Scientist: The surface this nanobody covers is a mostly helical, largely hydrophobic patch on an XRE family transcriptional regulator from Comamonadaceae.

The target is: MSTASLIEEAAKKAGSLRKLGLMLEIPAGNLTQMKQGKRHCNARTRARLAEIAGQDPTRAILEAFSEDLDDQDEIQKGAKQMLQAMLDAFPNRS

The starting nanobody is: QVQLQESGGGLVQPGGSLRLSCIASGRTSGIDIFGWFRQVPGKERTFVSGILTITGSTYYVNSVKGRFTISRDRAKNTVYLQMNSLKPEDTAVYYCAALSVDGGAFYWGQGTQVTVSS

Computed backbone of the complex, before any changes:
């Protein structure tokens, strides 16, 4: 799930983007910038968003790590293989 | 820099148990994931188990679920792999691994041999 989709789902559950920002202690404008890809959404914040959205926070953390490595054009192929293997080890999450 | 040092490998009979340890030293506060991989000669290293430092959540490949348990002692900077009900197919060199996403770094230990044989 993308950062934008996760923020949208969490905002829906919270009632609004502003209410979500109050829950997270993050300015709503920063959440908007995260949705637009203009501000980094770190893994801890992504986990909190997933919890509010009723989704698996651990899968959200792994997806965030995978996105961060892709953005960095990481040379360490082992890191990408580990993240993919851990994501693949989640056969079915409700 | 992070250094990983494995121990606890050895020879056991099928059905036996081993506990692997991986002591992490250096700048370990930035590590996001600790994991165990294993390698059979002539094949790639494959993921076995991992633990997220943020949540403490654990992950296992299907072939080891219910038999292997990964755990972490933060005070000792040590990651464990408890291996129970060992099978000959578990024979491999086991590697500790650590990922720091912000540091752009992935660390391997030197490996410890596990041999499950009659």

Colleague: All the structures and binding changes here are computed predictions, not measurements. Numbering runs sequentially along each chain, without an antibody scheme.

Scientist: Would Phe34Tyr hurt how this binder sticks to the target?

Colleague: No, likely no real effect. This CDR1 position makes no lasting target contact with either ring, so the added hydroxyl has no evident partner there. The starting design remains the current lead.

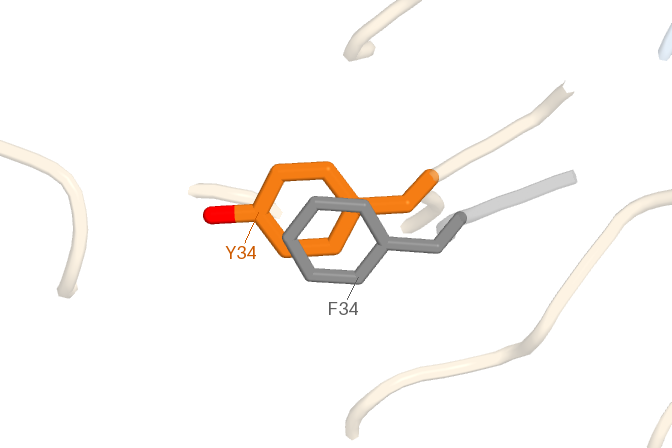
Phe34Tyr, with the old side chain gray and the new one orange; target residues, blue in close-ups, are too distant to appear here. Here and below, any dashes link polar atoms that lie close in one sampled model; the discussion ignores those that don't recur across predictions.

Scientist: What's Tyr59Gly/Phe106Leu likely to do to binding?

Colleague: Likely nothing. In CDR2, Tyr59 hydrogen-bonds to target Thr58 and lies against Thr58, Met86 and Phe90, whereas glycine only grazes Phe90. In CDR3, leucine keeps Phe106's contacts with target Gly78 and Met82 but loses Gln76 and Ala79, while binder Leu99 picks up Ala79. The contacts don't explain why losing so much costs so little. Neither swap is kept.

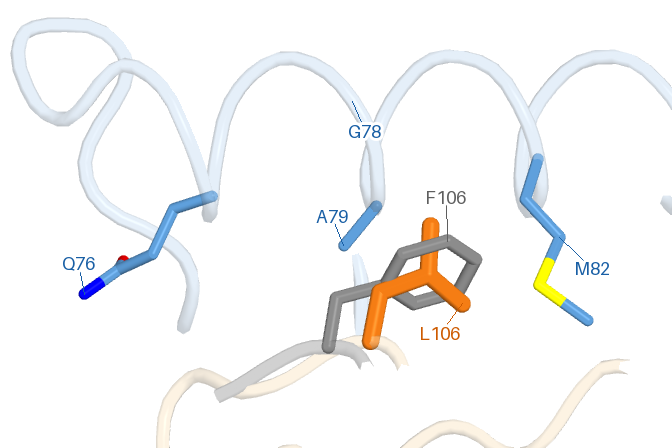
Phe106Leu beside target Gln76, Gly78, Ala79 and Met82.

Scientist: How does Ile54Val change affinity for the target?

Colleague: Probably leaves it unchanged. One carbon shorter, this CDR2 side chain still meets target Ile61 but no longer reaches Arg44. Binder Leu99 also trades target Met82 for Ala79. The Arg44 contact seems dispensable in this setting, and Ile54 stays.

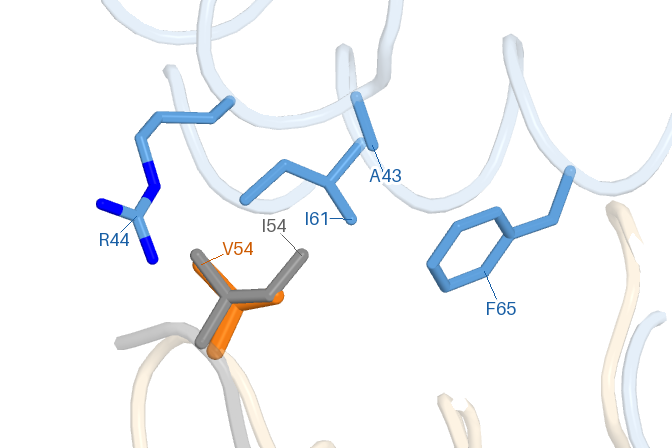
Ile54Val with target Ala43, Arg44, Ile61 and Phe65.

Scientist: Up, down, or flat: binding after Thr58Met on the nanobody?

Colleague: Up, by prediction. Neither threonine nor methionine at this CDR2 position touches the target consistently, so direct contacts don't explain the gain. An effect on how the loop sits is possible, but that is a guess. This variant becomes the current lead.

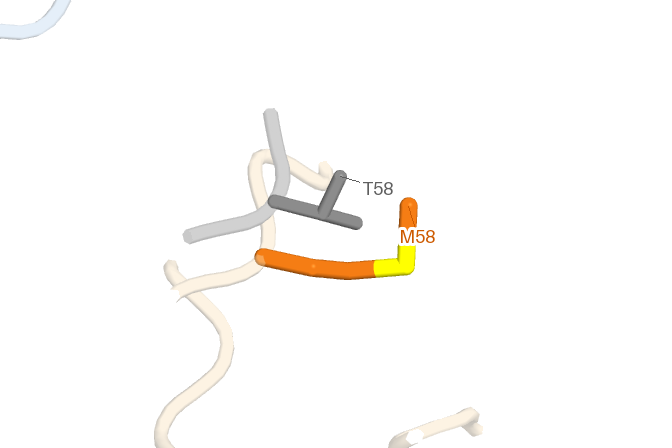
Binder Thr58Met, with no target residue near enough to draw.

Scientist: Would Leu99Gln hurt the binder's hold?

Colleague: Yes, it's predicted to hurt. In the current lead, Leu99 of CDR3 rests against target Leu69 and Leu83. The glutamine variant has no reliable modelled placement, but a polar amide would plausibly be a poor partner for those leucines. Leu99 stays.

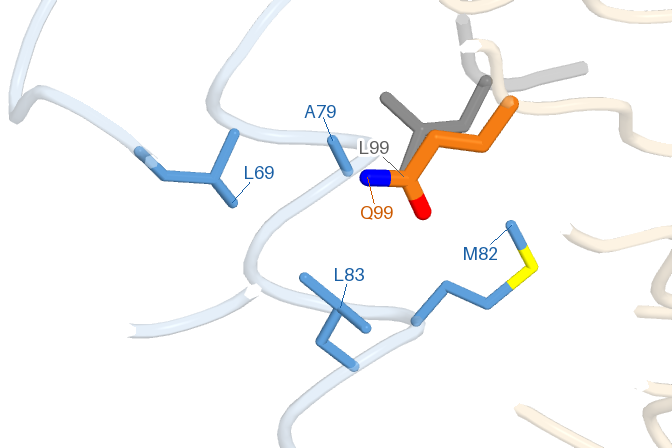
Leu99Gln among target Leu69, Ala79, Met82 and Leu83.

Scientist: What's Leu52Phe likely to do to binding?

Colleague: Likely diminish it, and greatly. Leu52 in CDR2 sits against Ile61 and Phe65 on a target helix. Phenylalanine is also hydrophobic, but its rigid ring may be too bulky for that space. That is an inference, since the variant's position on the target is uncertain. The swap is dropped.

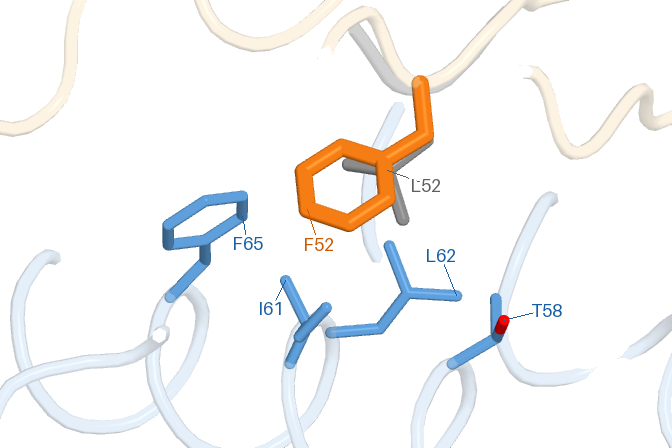
Leu52Phe laid onto the earlier design's pose, with target Thr58, Ile61, Leu62 and Phe65.

Scientist: How does Asp32Leu/Phe106Tyr change affinity?

Colleague: Probably lowers it sharply. Asp32 in CDR1 touches target Phe65, while binder Phe106 covers target Gly78, Ala79 and Met82. Removing the aspartate might alter CDR1, and tyrosine might push a hydroxyl into a nonpolar patch. No dependable arrangement emerges for the pair, and either swap could be responsible. Neither is carried forward.

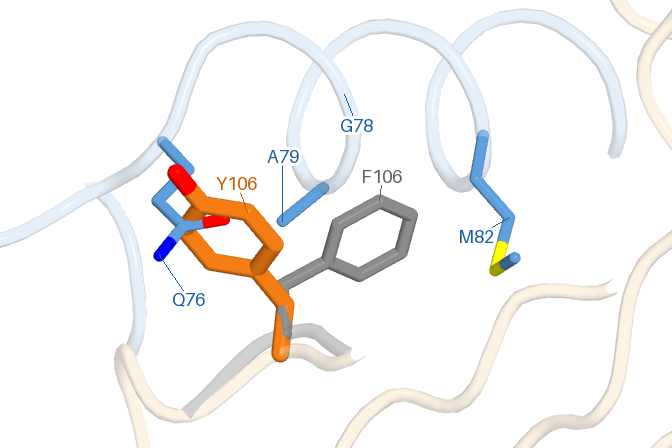
Phe106Tyr overlaid on the earlier design's pose, with target Gln76, Gly78, Ala79 and Met82.

Scientist: Up, down, or flat: binding after Ile33Glu?

Colleague: Far down, the prediction says. Ile33 in CDR1 nestles among target Phe65, Met82 and Met86. How the variant would sit is unclear, but burying a carboxylate there would mean stripping off its water with no positive charge to compensate. Isoleucine stays.

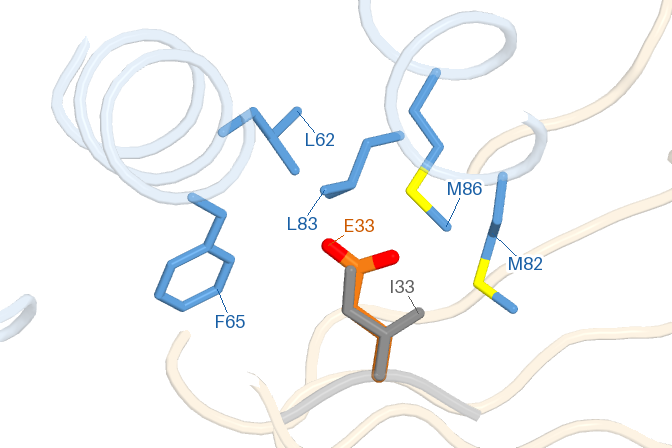
Ile33Glu with target Leu62, Phe65, Met82, Leu83 and Met86.

Scientist: Would Asp32Pro hurt how the nanobody sticks?

Colleague: Yes, it's expected to. Proline still touches target Phe65, and the losses appear over in CDR3. Binder Leu99 leaves target Leu69, and binder Val101 loses both its contact with target Asp68 and its backbone hydrogen bond to Gln72. Proline's constrained backbone may reshape CDR1 and unsettle the neighboring loop. Asp32 is retained.

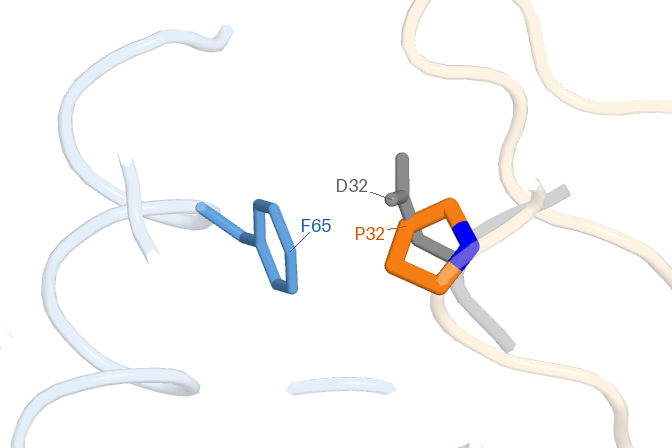
Asp32Pro next to target Phe65.

Scientist: What's Tyr59Arg/Asp102Ala likely to do to binding?

Colleague: Likely enhance it. Arginine keeps tyrosine's contacts with target Thr58, Met86, Ala89 and Phe90, exchanges Leu62 for Pro91, and forms a salt bridge with Asp56. In CDR3, Asp102 sits near target Asp68, negative against negative; alanine removes that repulsion and just brushes target Gln72.

Binder Tyr60 also gains a backbone-to-backbone hydrogen bond with target Phe90 and a contact with Asn92, and binder Ser57 meets target Thr58. Binder Phe47 and Leu99 lose target Met82 and Leu69, respectively. This variant alone can't divide the credit, and both swaps join the current lead.

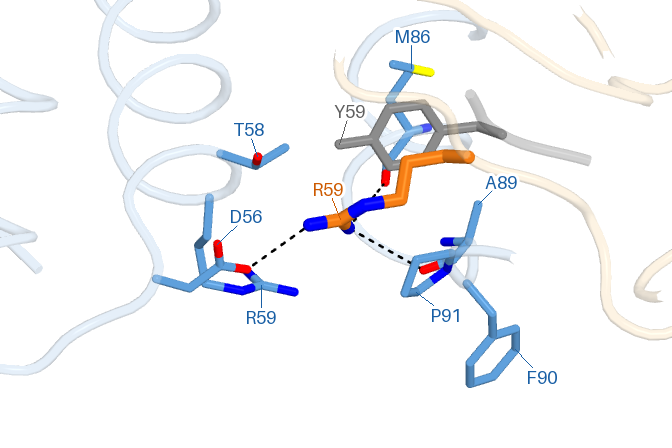
Tyr59Arg with target residues including Asp56, Thr58, Met86, Phe90 and Pro91.

Scientist: How does Arg59Phe change affinity for the target?

Colleague: Probably leaves it unchanged. Phenylalanine gives up target Ala89, Pro91 and the Asp56 salt bridge, and binder Tyr60 loses its new contacts. In return, the ring reaches target Leu62, binder Phe47 and Leu99 recover their partners, and binder Glu44 forms a salt bridge with target Lys77. The Asp56 bridge thus looks replaceable, which hints that Asp102Ala contributes to the previous gain. The current lead keeps Arg59.

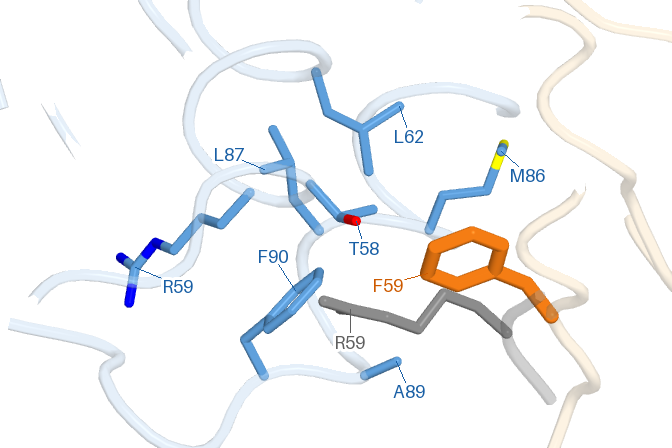
Arg59Phe with target residues including Thr58, Leu62, Met86 and Phe90.

Scientist: Up, down, or flat: binding after Ile54Leu?

Colleague: Up, as modelled. Both isomers touch target Arg44 and Ile61, so the partners alone don't explain it. Moving the branch one carbon farther from the backbone may give a more comfortable fit. Leu54 goes into the current lead.

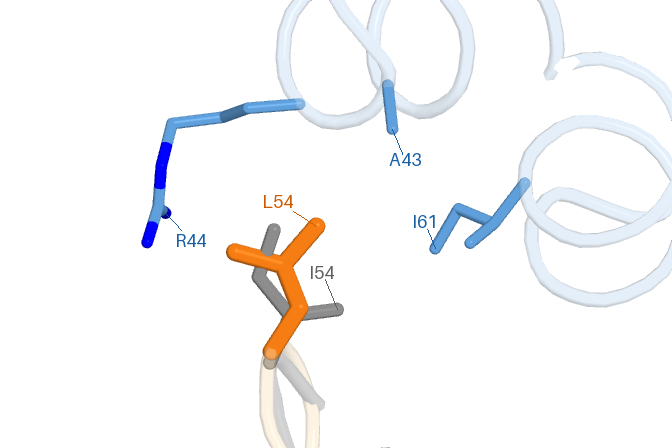
Ile54Leu beside target Ala43, Arg44 and Ile61.

Scientist: Would Val101Tyr hurt the binder's grip?

Colleague: Yes, it's predicted to hurt badly. Val101 in CDR3 fits against target Phe65, Asp68 and Leu69. Tyrosine adds a hydrogen bond to Asp68 but loses Leu69. Binder Leu52 and Leu99 also come off target Met86 and Met82, respectively, and binder Phe106 loses a backbone hydrogen bond to target Gln76. The large ring may disturb more than its hydroxyl repays. Valine stays.

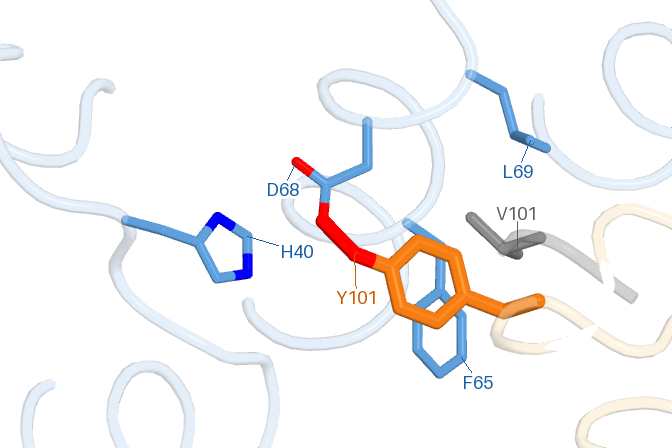
Val101Tyr with target His40, Phe65, Asp68 and Leu69.

Scientist: What's Leu99Phe likely to do to binding?

Colleague: Likely nothing much. The ring keeps target Ala79 and Leu83, loses Met82, and adds Phe65 and Leu69. The nanobody shifts: its Phe37 moves from target Gln81 to Met86, its Leu52 and Arg59 gain interactions with target Thr58, and its Ile33 and Arg45 lose theirs with target Met82 and Gln81. The trades seem to cancel. Set beside glutamine, this suggests that hydrophobicity matters more here than exact shape. Leu99 remains.

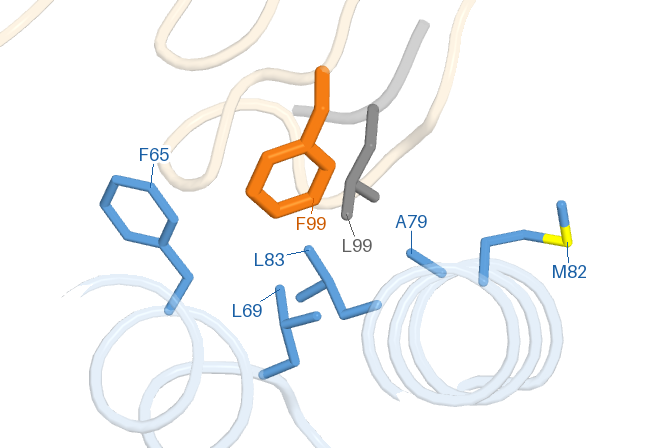
Leu99Phe among target Phe65, Leu69, Ala79, Met82 and Leu83.

Scientist: How does Leu54Val/Val101Leu change affinity?

Colleague: Probably lowers it a great deal. Val54 loses target Arg44 and scarcely reaches Ile61, while Leu101 keeps target Phe65, Asp68 and Leu69. Binder Ile33, Leu52 and Arg59 lose target Phe65, Met86 and Pro91, respectively. Since valine roughly matches isoleucine at 54 and leucine beats isoleucine, some cost there is plausible. Extra bulk at 101 may add to it, but the effects aren't separated. Neither swap is kept.

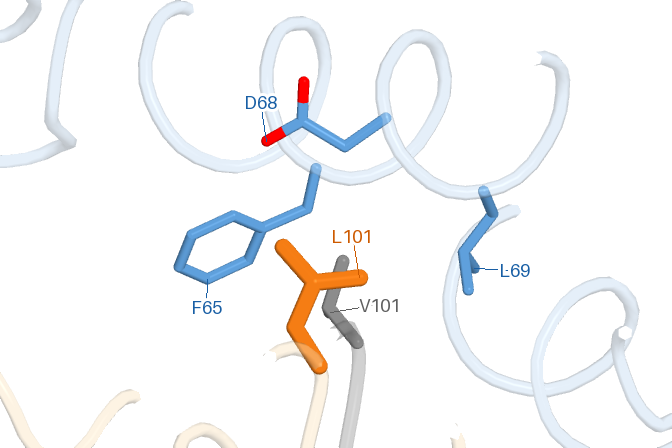
Val101Leu with target Phe65, Asp68 and Leu69.

Scientist: Up, down, or flat: binding after Leu52Gly/Arg59Trp?

Colleague: Down, in the prediction. Glycine gives up Leu52's contacts with target Ile61, Phe65 and Met86, and only skims Thr58. Tryptophan loses the salt bridge to target Asp56 but adds Leu62 and a hydrogen bond to the Met86 backbone. The binder repositions, with its Asp32 and Ile33 leaving target Phe65 for residues earlier in that helix. A gap left by Leu52 could drive this, as could the large indole. The current lead stands.

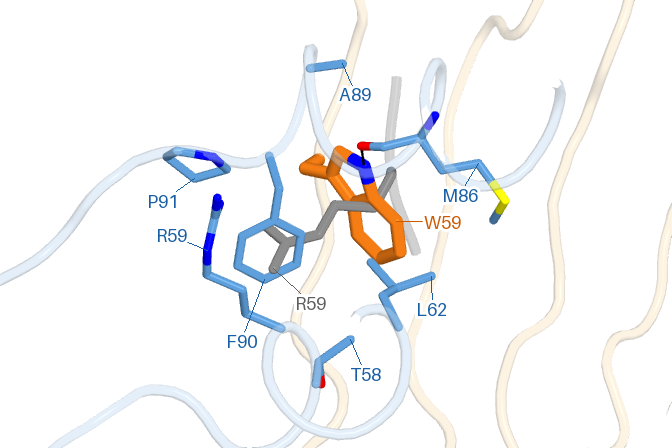
Arg59Trp with target residues including Thr58, Leu62, Met86, Phe90 and Pro91.

Scientist: Which design comes out best overall?

Colleague: The one carrying Ile54Leu/Thr58Met/Tyr59Arg/Asp102Ala. It is predicted to bind far better than the start, with moderate confidence in the modelled interface.

Its sequence is: QVQLQESGGGLVQPGGSLRLSCIASGRTSGIDIFGWFRQVPGKERTFVSGILTLTGSMRYVNSVKGRFTISRDRAKNTVYLQMNSLKPEDTAVYYCAALSVAGGAFYWGQGTQVTVSS

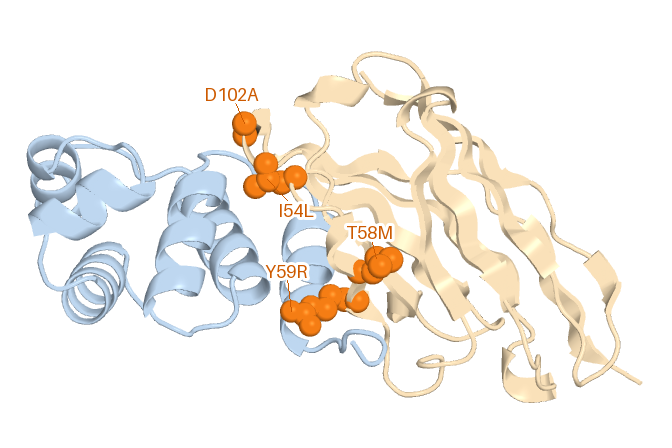
The whole final complex, with the target pale blue, the binder pale orange, and side chains that differ from the start as orange spheres.

Scientist: So what does this target want from a binder?

Colleague: The predictions favor well-fitted hydrophobic side chains over target Ile61, Phe65, Leu69, Met82, Leu83 and Met86. On the binder, that means isoleucine at 33, leucine at 52 and 54, leucine or phenylalanine at 99, and a compact valine at 101. Binder Phe37, Phe47 and Phe106 extend that cover.

Around this core, they favor arginine or phenylalanine at binder position 59, together with an uncharged alanine at 102, near the target's Asp68. They also favor methionine at binder position 58, for reasons the contacts leave open.

They argue against charge at binder position 33, a polar amide at 99, proline at 32, and large rings at 52 or 101, even when the ring brings a new hydrogen bond.